# Designing a minibinder against a PRC-barrel protein

The target is a PRC-barrel domain-containing protein from Actinomycetes.

Target sequence: MLFSEATGRTVISTSTAETVGTVAGLLIDAATARIVAVQLKKTSGNGDTLHWPDLTSFGADRVTVPNADVVTTATGTAADLGTKSTELLGKRLLTDAGTEIGTVDDIDFDPASGVVIALRTRDGAVDGDRLIGCGSYAVIVKHS

Starting binder sequence: SITEEELVEIIKDLFQKEREKFKSLEFRKKFIKFVKEFGKENPDSREPVEKFLEKAKGDDEQDFISALAELLVAVKKIAEAKAAQ

Backbone model:
Amino acid sequence: MLFSEATGRTVISTSTAETVGTVAGLLIDAATARIVAVQLKKTSGNGDTLHWPDLTSFGADRVTVPNADVVTTATGTAADLGTKSTELLGKRLLTDAGTEIGTVDDIDFDPASGVVIALRTRDGAVDGDRLIGCGSYAVIVKHS
Amino acid sequence: SITEEELVEIIKDLFQKEREKFKSLEFRKKFIKFVKEFGKENPDSREPVEKFLEKAKGDDEQDFISALAELLVAVKKIAEAKAAQ
Repeated sequence: MLFSEATGRTVISTSTAETVGTVAGLLIDAATARIVAVQLKKTSGNGDTLHWPDLTSFGADRVTVPNADVVTTATGTAADLGTKSTELLGKRLLTDAGTEIGTVDDIDFDPASGVVIALRTRDGAVDGDRLIGCGSYAVIVKHS
Repeated sequence: SITEEELVEIIKDLFQKEREKFKSLEFRKKFIKFVKEFGKENPDSREPVEKFLEKAKGDDEQDFISALAELLVAVKKIAEAKAAQ
């Protein structure tokens, strides 16, 4: 599933059948190549963060959660990522051998596991298992 | 003093074989000092070194890693340009 296709998706509580928010973004831990949380907008409560383990399903049409209470403020890794410029989209994509691949145009992820499958660039895809890290200035991958 | 080519190999080895060292603030500070001395001795690399020093001055491991990757790319281009002369 592409990150660009996931944004704007409605989040529904299965216990109430009510909308609890809209997907605004994904917090990705580049060191593990995993989504740790979903960032929401237009939430029904005061929280803005849906931690990945609290998801019921990341579906093709909508995201589901058990209830609105799982949407909270960020904690743990999600809090650390949310306070920094750690978004992968639009960053330079550099290798550990000192080459520049391009920029990160999109992210392909597995909606069942939250694993980053690939980083999409203008010239092709870079496997998510090559991810080393992401700071304010670049995404870094293994050169091979 | 080391050359641009030698700095490239040191940084590549850190990324490929010794990434766990990036977790140590003590190591990051020592490496920043080493790069600062490299820049004083290697004027052609002054600009990418100054950018690295500015970007890596905080305590954030991931900002250090991304700044170091940018330094590696920039210094590698300089080393290749010198080898082509």

All structures and binding effects described here are computational predictions, with no experimental measurements behind them.

## Contacts around the target's Leu94 and Tyr137

The first variant is Arg19Lys + Lys55Phe + Ala69Met. In the starting binder, Arg19 in helix 1 rests on the target's Ile132, Lys55 in helix 3 lies against Tyr137 and hydrogen-bonds to it through its backbone, and Ala69 in helix 4 touches Leu94 and Ile140. Predicted affinity falls sharply, and no reliable binding pose emerges. Methionine may crowd the space alanine occupied, but the three effects cannot be separated.

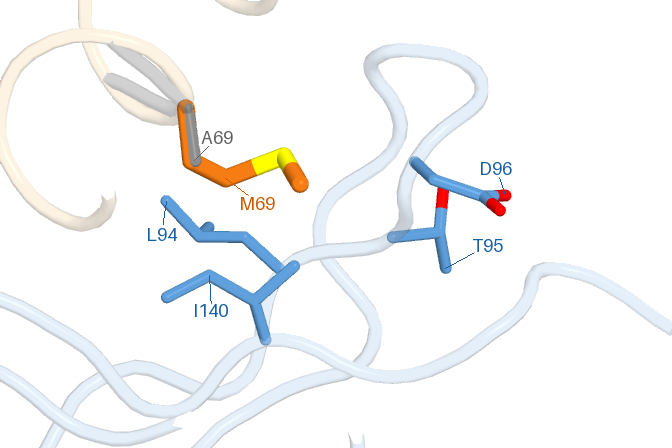
Ala69Met overlaid on the starting pose near target residues Leu94 and Ile140, with the old side chain in gray, the new one in orange and the target's residues in blue. Throughout, dashed lines are the polar contacts of just the one model drawn; only those that persist from model to model count as bonds in the text.

Ser66Ala removes a hydroxyl from helix 4. The serine nestles against the target's Gly135, Tyr137 and Ala138 and hydrogen-bonds to the Tyr137 backbone. The calculation strongly disfavors this variant and cannot place it with confidence. Since so little else changes, that hydrogen bond is probably important.

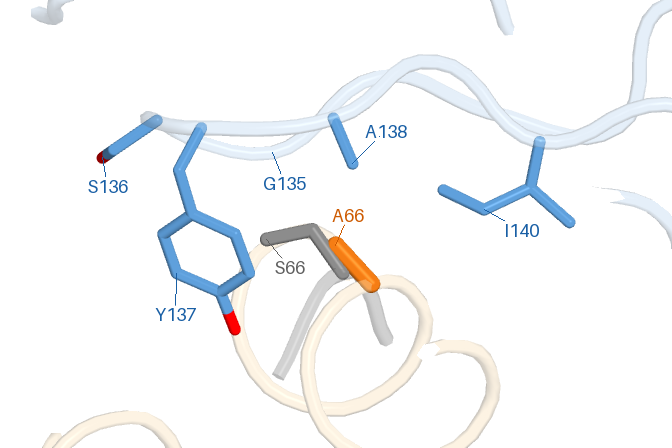
Ser66Ala beside target residues Gly135, Tyr137 and Ala138.

Val73Gln alters a helix 4 residue that sits on the target's Leu94 and Gly98. It comes out far behind in the prediction, with no dependable pose. A compact, nonpolar valine likely suits the leucine surface better than a longer, polar amide.

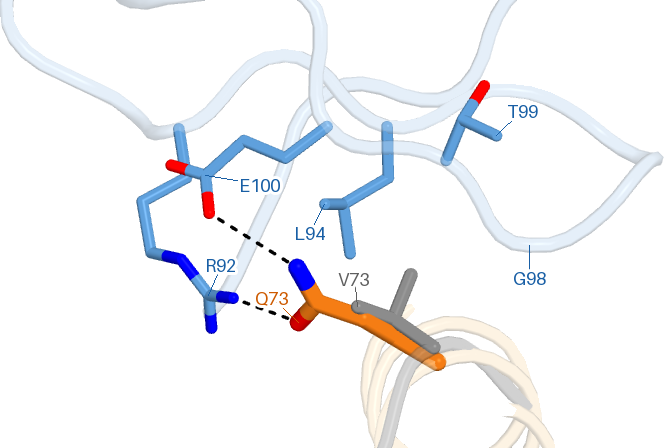
Val73Gln near target residues Leu94 and Gly98.

Lys55Ile changes only the binder's helix 3 contact with the target's Tyr137. Predicted affinity falls steeply, and the docking becomes uncertain. Isoleucine keeps the backbone atoms needed for the hydrogen bond, so the cause may be the loss of lysine's flexible reach or its charge.

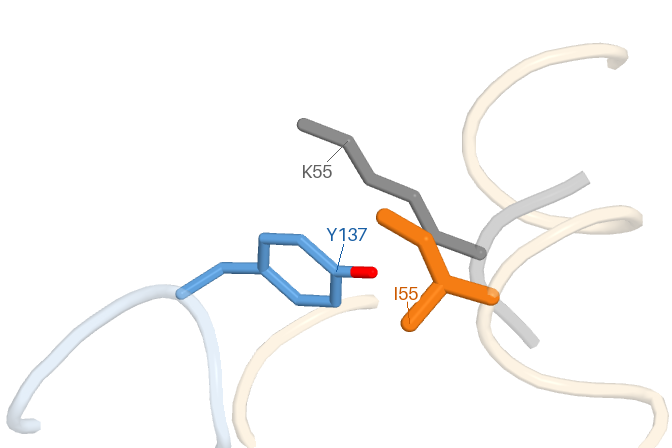
Lys55Ile next to the target's Tyr137.

Next is Lys12Met + Gln62Asn + Ser66Thr. The binder's Lys12 touches the target's Ala97, Gln62 hydrogen-bonds to the Cys134 backbone, and Ser66 to that of Tyr137. The combination is heavily disfavored by the calculation and has no settled pose. Threonine's extra methyl might not fit the serine's pocket, though either of the other mutations could be responsible.

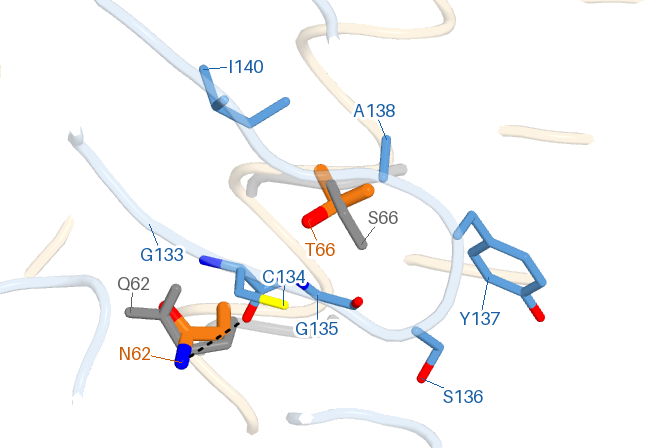
Ser66Thr and Gln62Asn along the target's Gly133 to Ala138 stretch.

In Phe15Met + Lys55Tyr + Asp63Met, the binder residues replaced are Phe15, which leans on the target's Asp96, Lys55 at Tyr137, and Asp63, which touches Tyr137 and hydrogen-bonds to the side chain and backbone of Ser136. This variant comes out behind in the prediction, without a trustworthy pose. Methionine cannot reproduce aspartate's hydrogen bonds, which is one possible cause among the three changes.

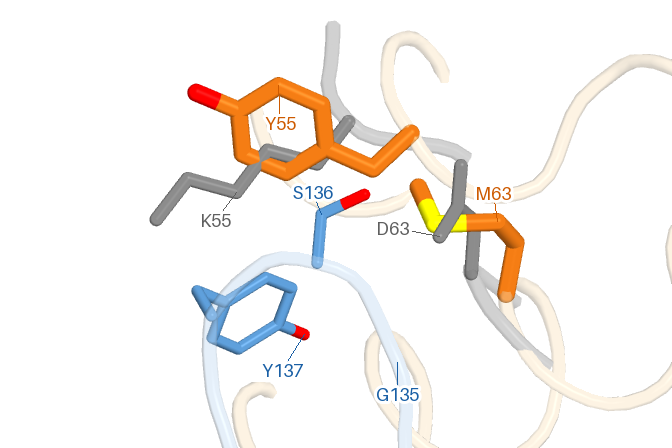
Asp63Met and Lys55Tyr near target residues Ser136 and Tyr137.

Glu70Lys reverses the charge of a helix 4 residue that forms a salt bridge with the target's Arg92. Predicted affinity falls a long way, and the binder finds no convincing placement. Lysine would bring a positive charge up to the arginine, so repulsion is a plausible reason. The starting design remains the current lead.

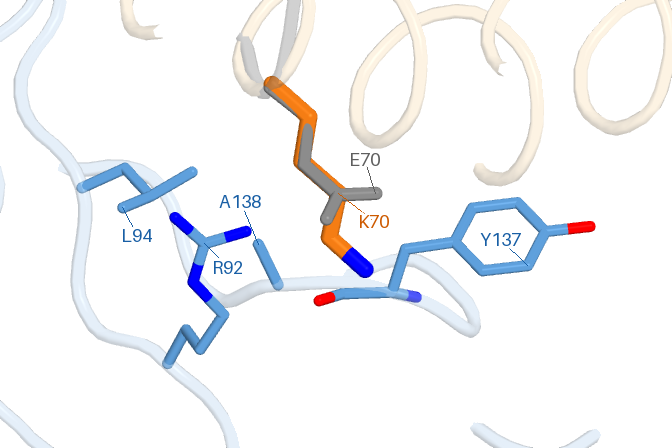
Glu70Lys overlaid on the starting pose, near target residues Arg92, Leu94 and Tyr137.

## The target's loop from Asp96 to Gly98

Phe15Tyr adds a hydroxyl to the helix 1 ring that rests on the target's Asp96. Predicted affinity is about the same. Tyrosine keeps that contact, while hydrogen bonds elsewhere disappear, from the binder's Gln16 to the Asp96 backbone and from Ser66 to the Tyr137 backbone. The contacts do not explain why those losses cost so little, and the mutation is not kept.

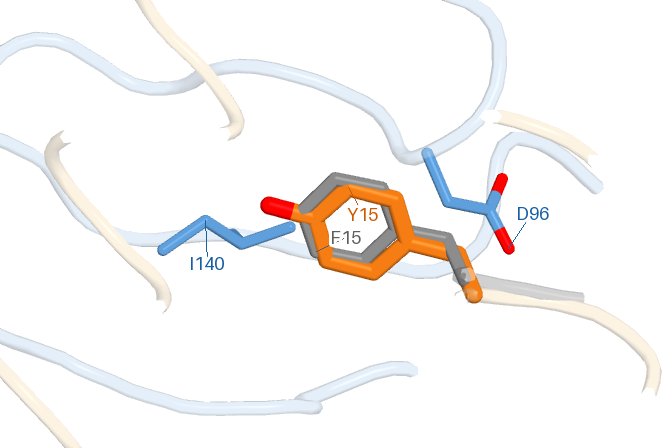
Phe15Tyr with target residues Asp96 and Ile140.

Leu72Gln puts an amide in place of a helix 4 leucine that lies against the target's Gly98. Predicted affinity rises sharply. Gln72 still touches Gly98, now hydrogen-bonds to its backbone, and also reaches Ala97. Meanwhile, the binder's Gln16 shifts its hydrogen bond from the backbone of Asp96 to the side chain. Glycine offers little nonpolar surface but leaves its backbone accessible, which probably makes glutamine the better partner. This variant becomes the current lead.

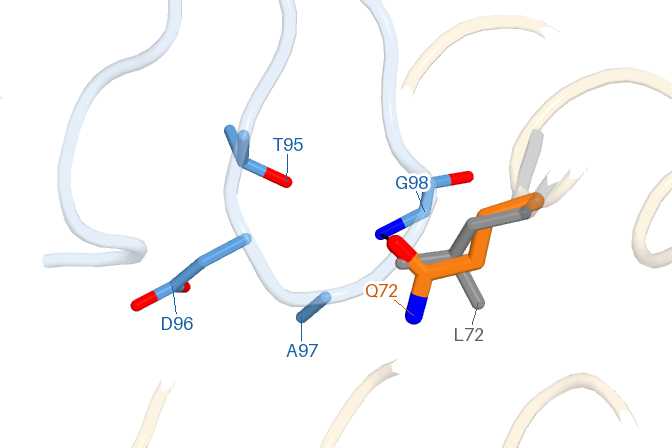
Leu72Gln beside target residues Ala97 and Gly98.

## The binding face of helix 4

Ser66Asp, made on the Gln72 lead, places a carboxylate where the binder's serine meets the target's Gly135, Tyr137 and Ala138. It is strongly disfavored by the calculation, which offers no reliable complex. Aspartate is larger, costly to bury and unable to donate a side-chain hydrogen bond as serine can. Together with the alanine result, this suggests a site that needs both small size and a hydroxyl.

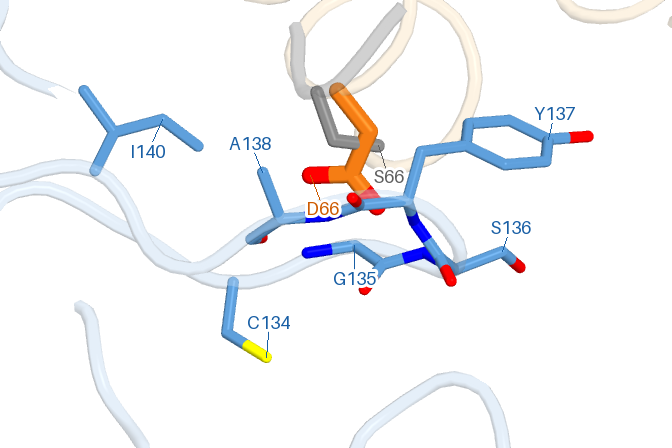
Ser66Asp overlaid on the lead's pose, near target residues Gly135, Tyr137 and Ala138.

Asp63Tyr swaps the binder's hydrogen-bonding partner for the target's Ser136 for an aromatic ring. The variant comes out well behind in the prediction, its pose unresolved. Like the earlier methionine, tyrosine probably cannot replace a short carboxylate that engages both the serine's hydroxyl and its backbone.

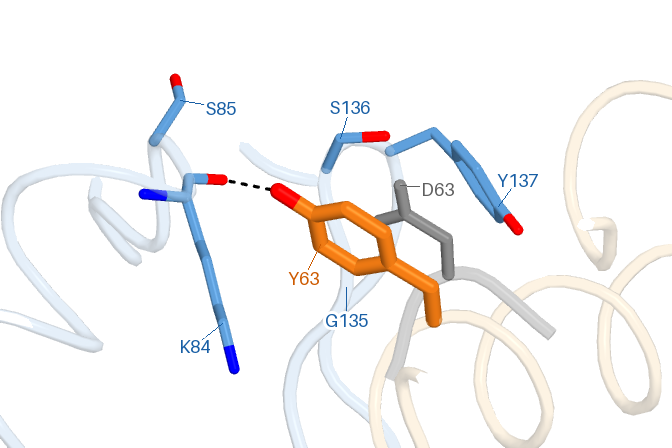
Asp63Tyr near target residues Ser136 and Tyr137.

Ala69Leu enlarges a binder side chain that, in the current lead, touches the target's Leu94. Predicted affinity falls markedly, leaving no credible pose. Leucine matches the nonpolar surface chemically, but there may be room for little more than a methyl group. That would also fit the earlier variant containing Met69.

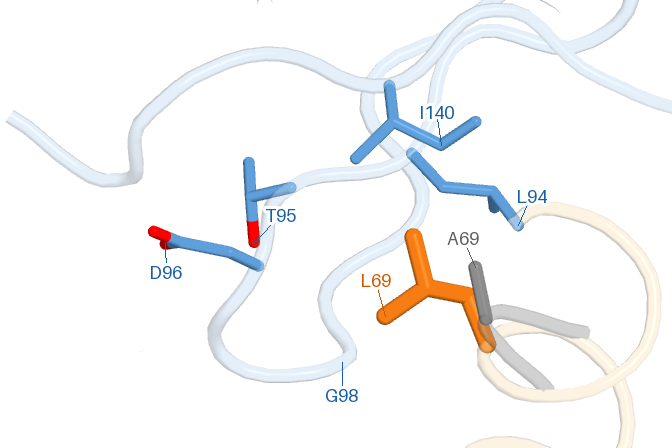
Ala69Leu near target residues Leu94 and Ile140.

Glu70Asp shortens the binder's glutamate, which pairs with the target's Arg92 and, in this lead, also rests on Leu94 and Tyr137. The calculation disfavors it by a wide margin and gives no firm pose. Negative charge alone is evidently not enough. The shorter chain may hold its carboxylate too close to nonpolar surface, and aspartate is also less suited to a helix.

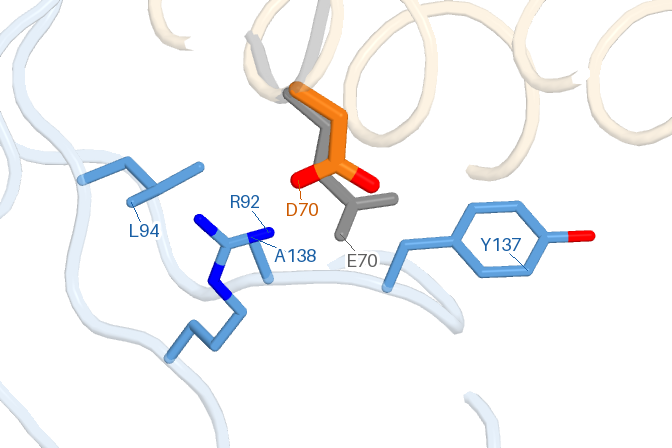
Glu70Asp overlaid on the lead's pose, near target residues Arg92, Leu94 and Tyr137.

Glu70Lys + Gln72Trp + Val73Arg changes three helix 4 residues: the salt-bridge partner of the target's Arg92, the glutamine bonded to Gly98, and the valine covering Leu94, Gly98 and Thr99. It finishes far behind in the prediction, and its placement is uncertain. Lys70 was already costly alone, so this says little about the other two mutations. The Leu72Gln design stays the current lead.

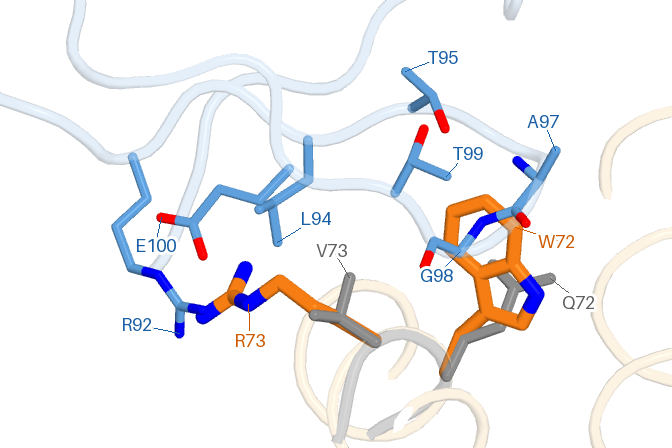
Val73Arg and Gln72Trp overlaid on the lead's pose, near target residues Arg92, Leu94 and Gly98.

## Contacts near the target's Asp96 and Ile132

Phe15His returns to the helix 1 ring that leans on the target's Asp96. Predicted affinity rises. Histidine makes the same contact and gains no hydrogen bond, so the contacts alone do not account for the improvement. A smaller, more polar ring may simply be more comfortable beside a carboxylate than phenylalanine or tyrosine. His15 joins Gln72 in the current lead.

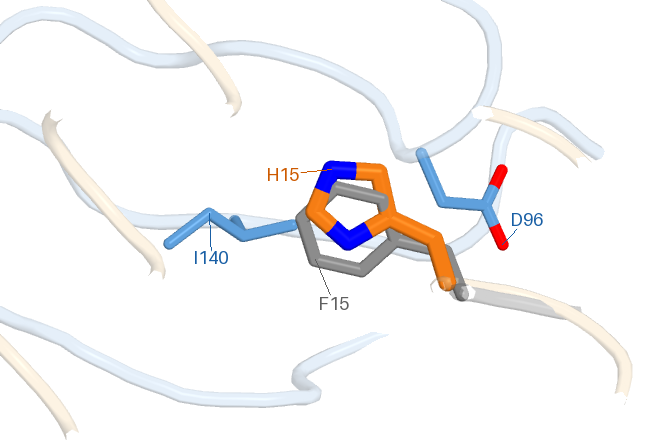
Phe15His with target residues Asp96 and Ile140.

Gln62Trp + Glu70Ala + Lys76Arg spans helix 4. In the lead, Gln62 only grazes the target's Gly133, Cys134 and Gly135. Glu70 bridges to Arg92 and touches Leu94 and Tyr137, while Lys76 lies on Gly98 and hydrogen-bonds to the Ala97 backbone. The variant is favored by the calculation and becomes the current lead.

Trp62 spreads over the target's Ile132, Gly133, Cys134 and Ile140, Ala70 just brushes Arg92 and Leu94, and Arg76 hydrogen-bonds to the Gly98 backbone. The binder's Lys55 loses its backbone bond to Tyr137, and Gln72 no longer touches Ala97. Tryptophan's broad nonpolar contact may drive the gain, but no variant isolates it. The salt bridge proves dispensable in this combination, so Lys70 and Asp70 may have suffered more from what they introduced than from what they removed.

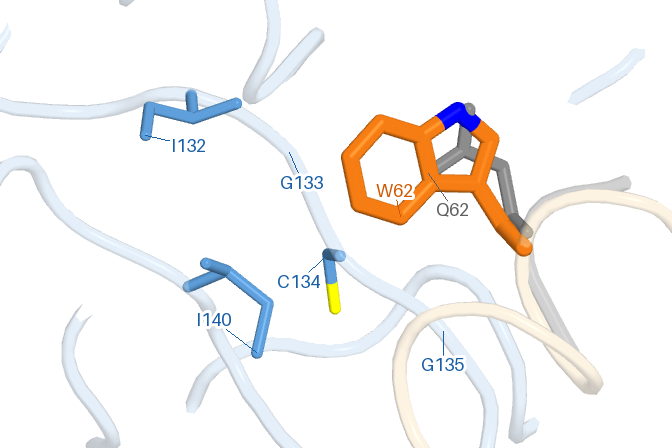
Gln62Trp with target residues Ile132, Gly133, Cys134 and Ile140.

## What this target wants from a binder

The best design overall carries Phe15His + Gln62Trp + Glu70Ala + Leu72Gln + Lys76Arg. It comes out far ahead of the start in the prediction, with a confidently modelled interface.

Final binder sequence: SITEEELVEIIKDLHQKEREKFKSLEFRKKFIKFVKEFGKENPDSREPVEKFLEKAKGDDEWDFISALAALQVAVRKIAEAKAAQ

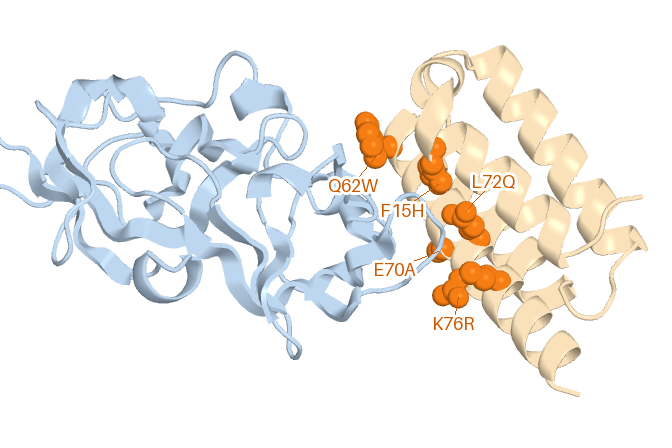
The final complex, with the target in pale blue, the binder in pale orange and the side chains that differ from the start as orange spheres.

The predictions favor an interface carried mainly by the binder's helix 4. Facing the target's Ser136 and Tyr137, they prefer a short carboxylate at binder position 63 and a small hydroxyl at 66, with Lys55 alongside. Over the target's Leu94, they prefer compact nonpolar residues, Ala69 and Val73.

Along the target's Asp96 to Gly98 loop, polar partners are favored. Glutamine at binder position 72 has the strongest support, followed by histidine at 15, while Gln16 supplies a hydrogen bond to Asp96. Tryptophan at 62, alanine at 70 and arginine at 76 are supported only as a set.

The calculations argue against giving up Ser66, putting bulk at 63 or 69, and placing glutamine at 73, isoleucine at 55, or lysine or aspartate at 70. In these models, the binder does best when it preserves the close fit around the target's Leu94 and Tyr137 and offers hydrogen bonds to the exposed loop backbone.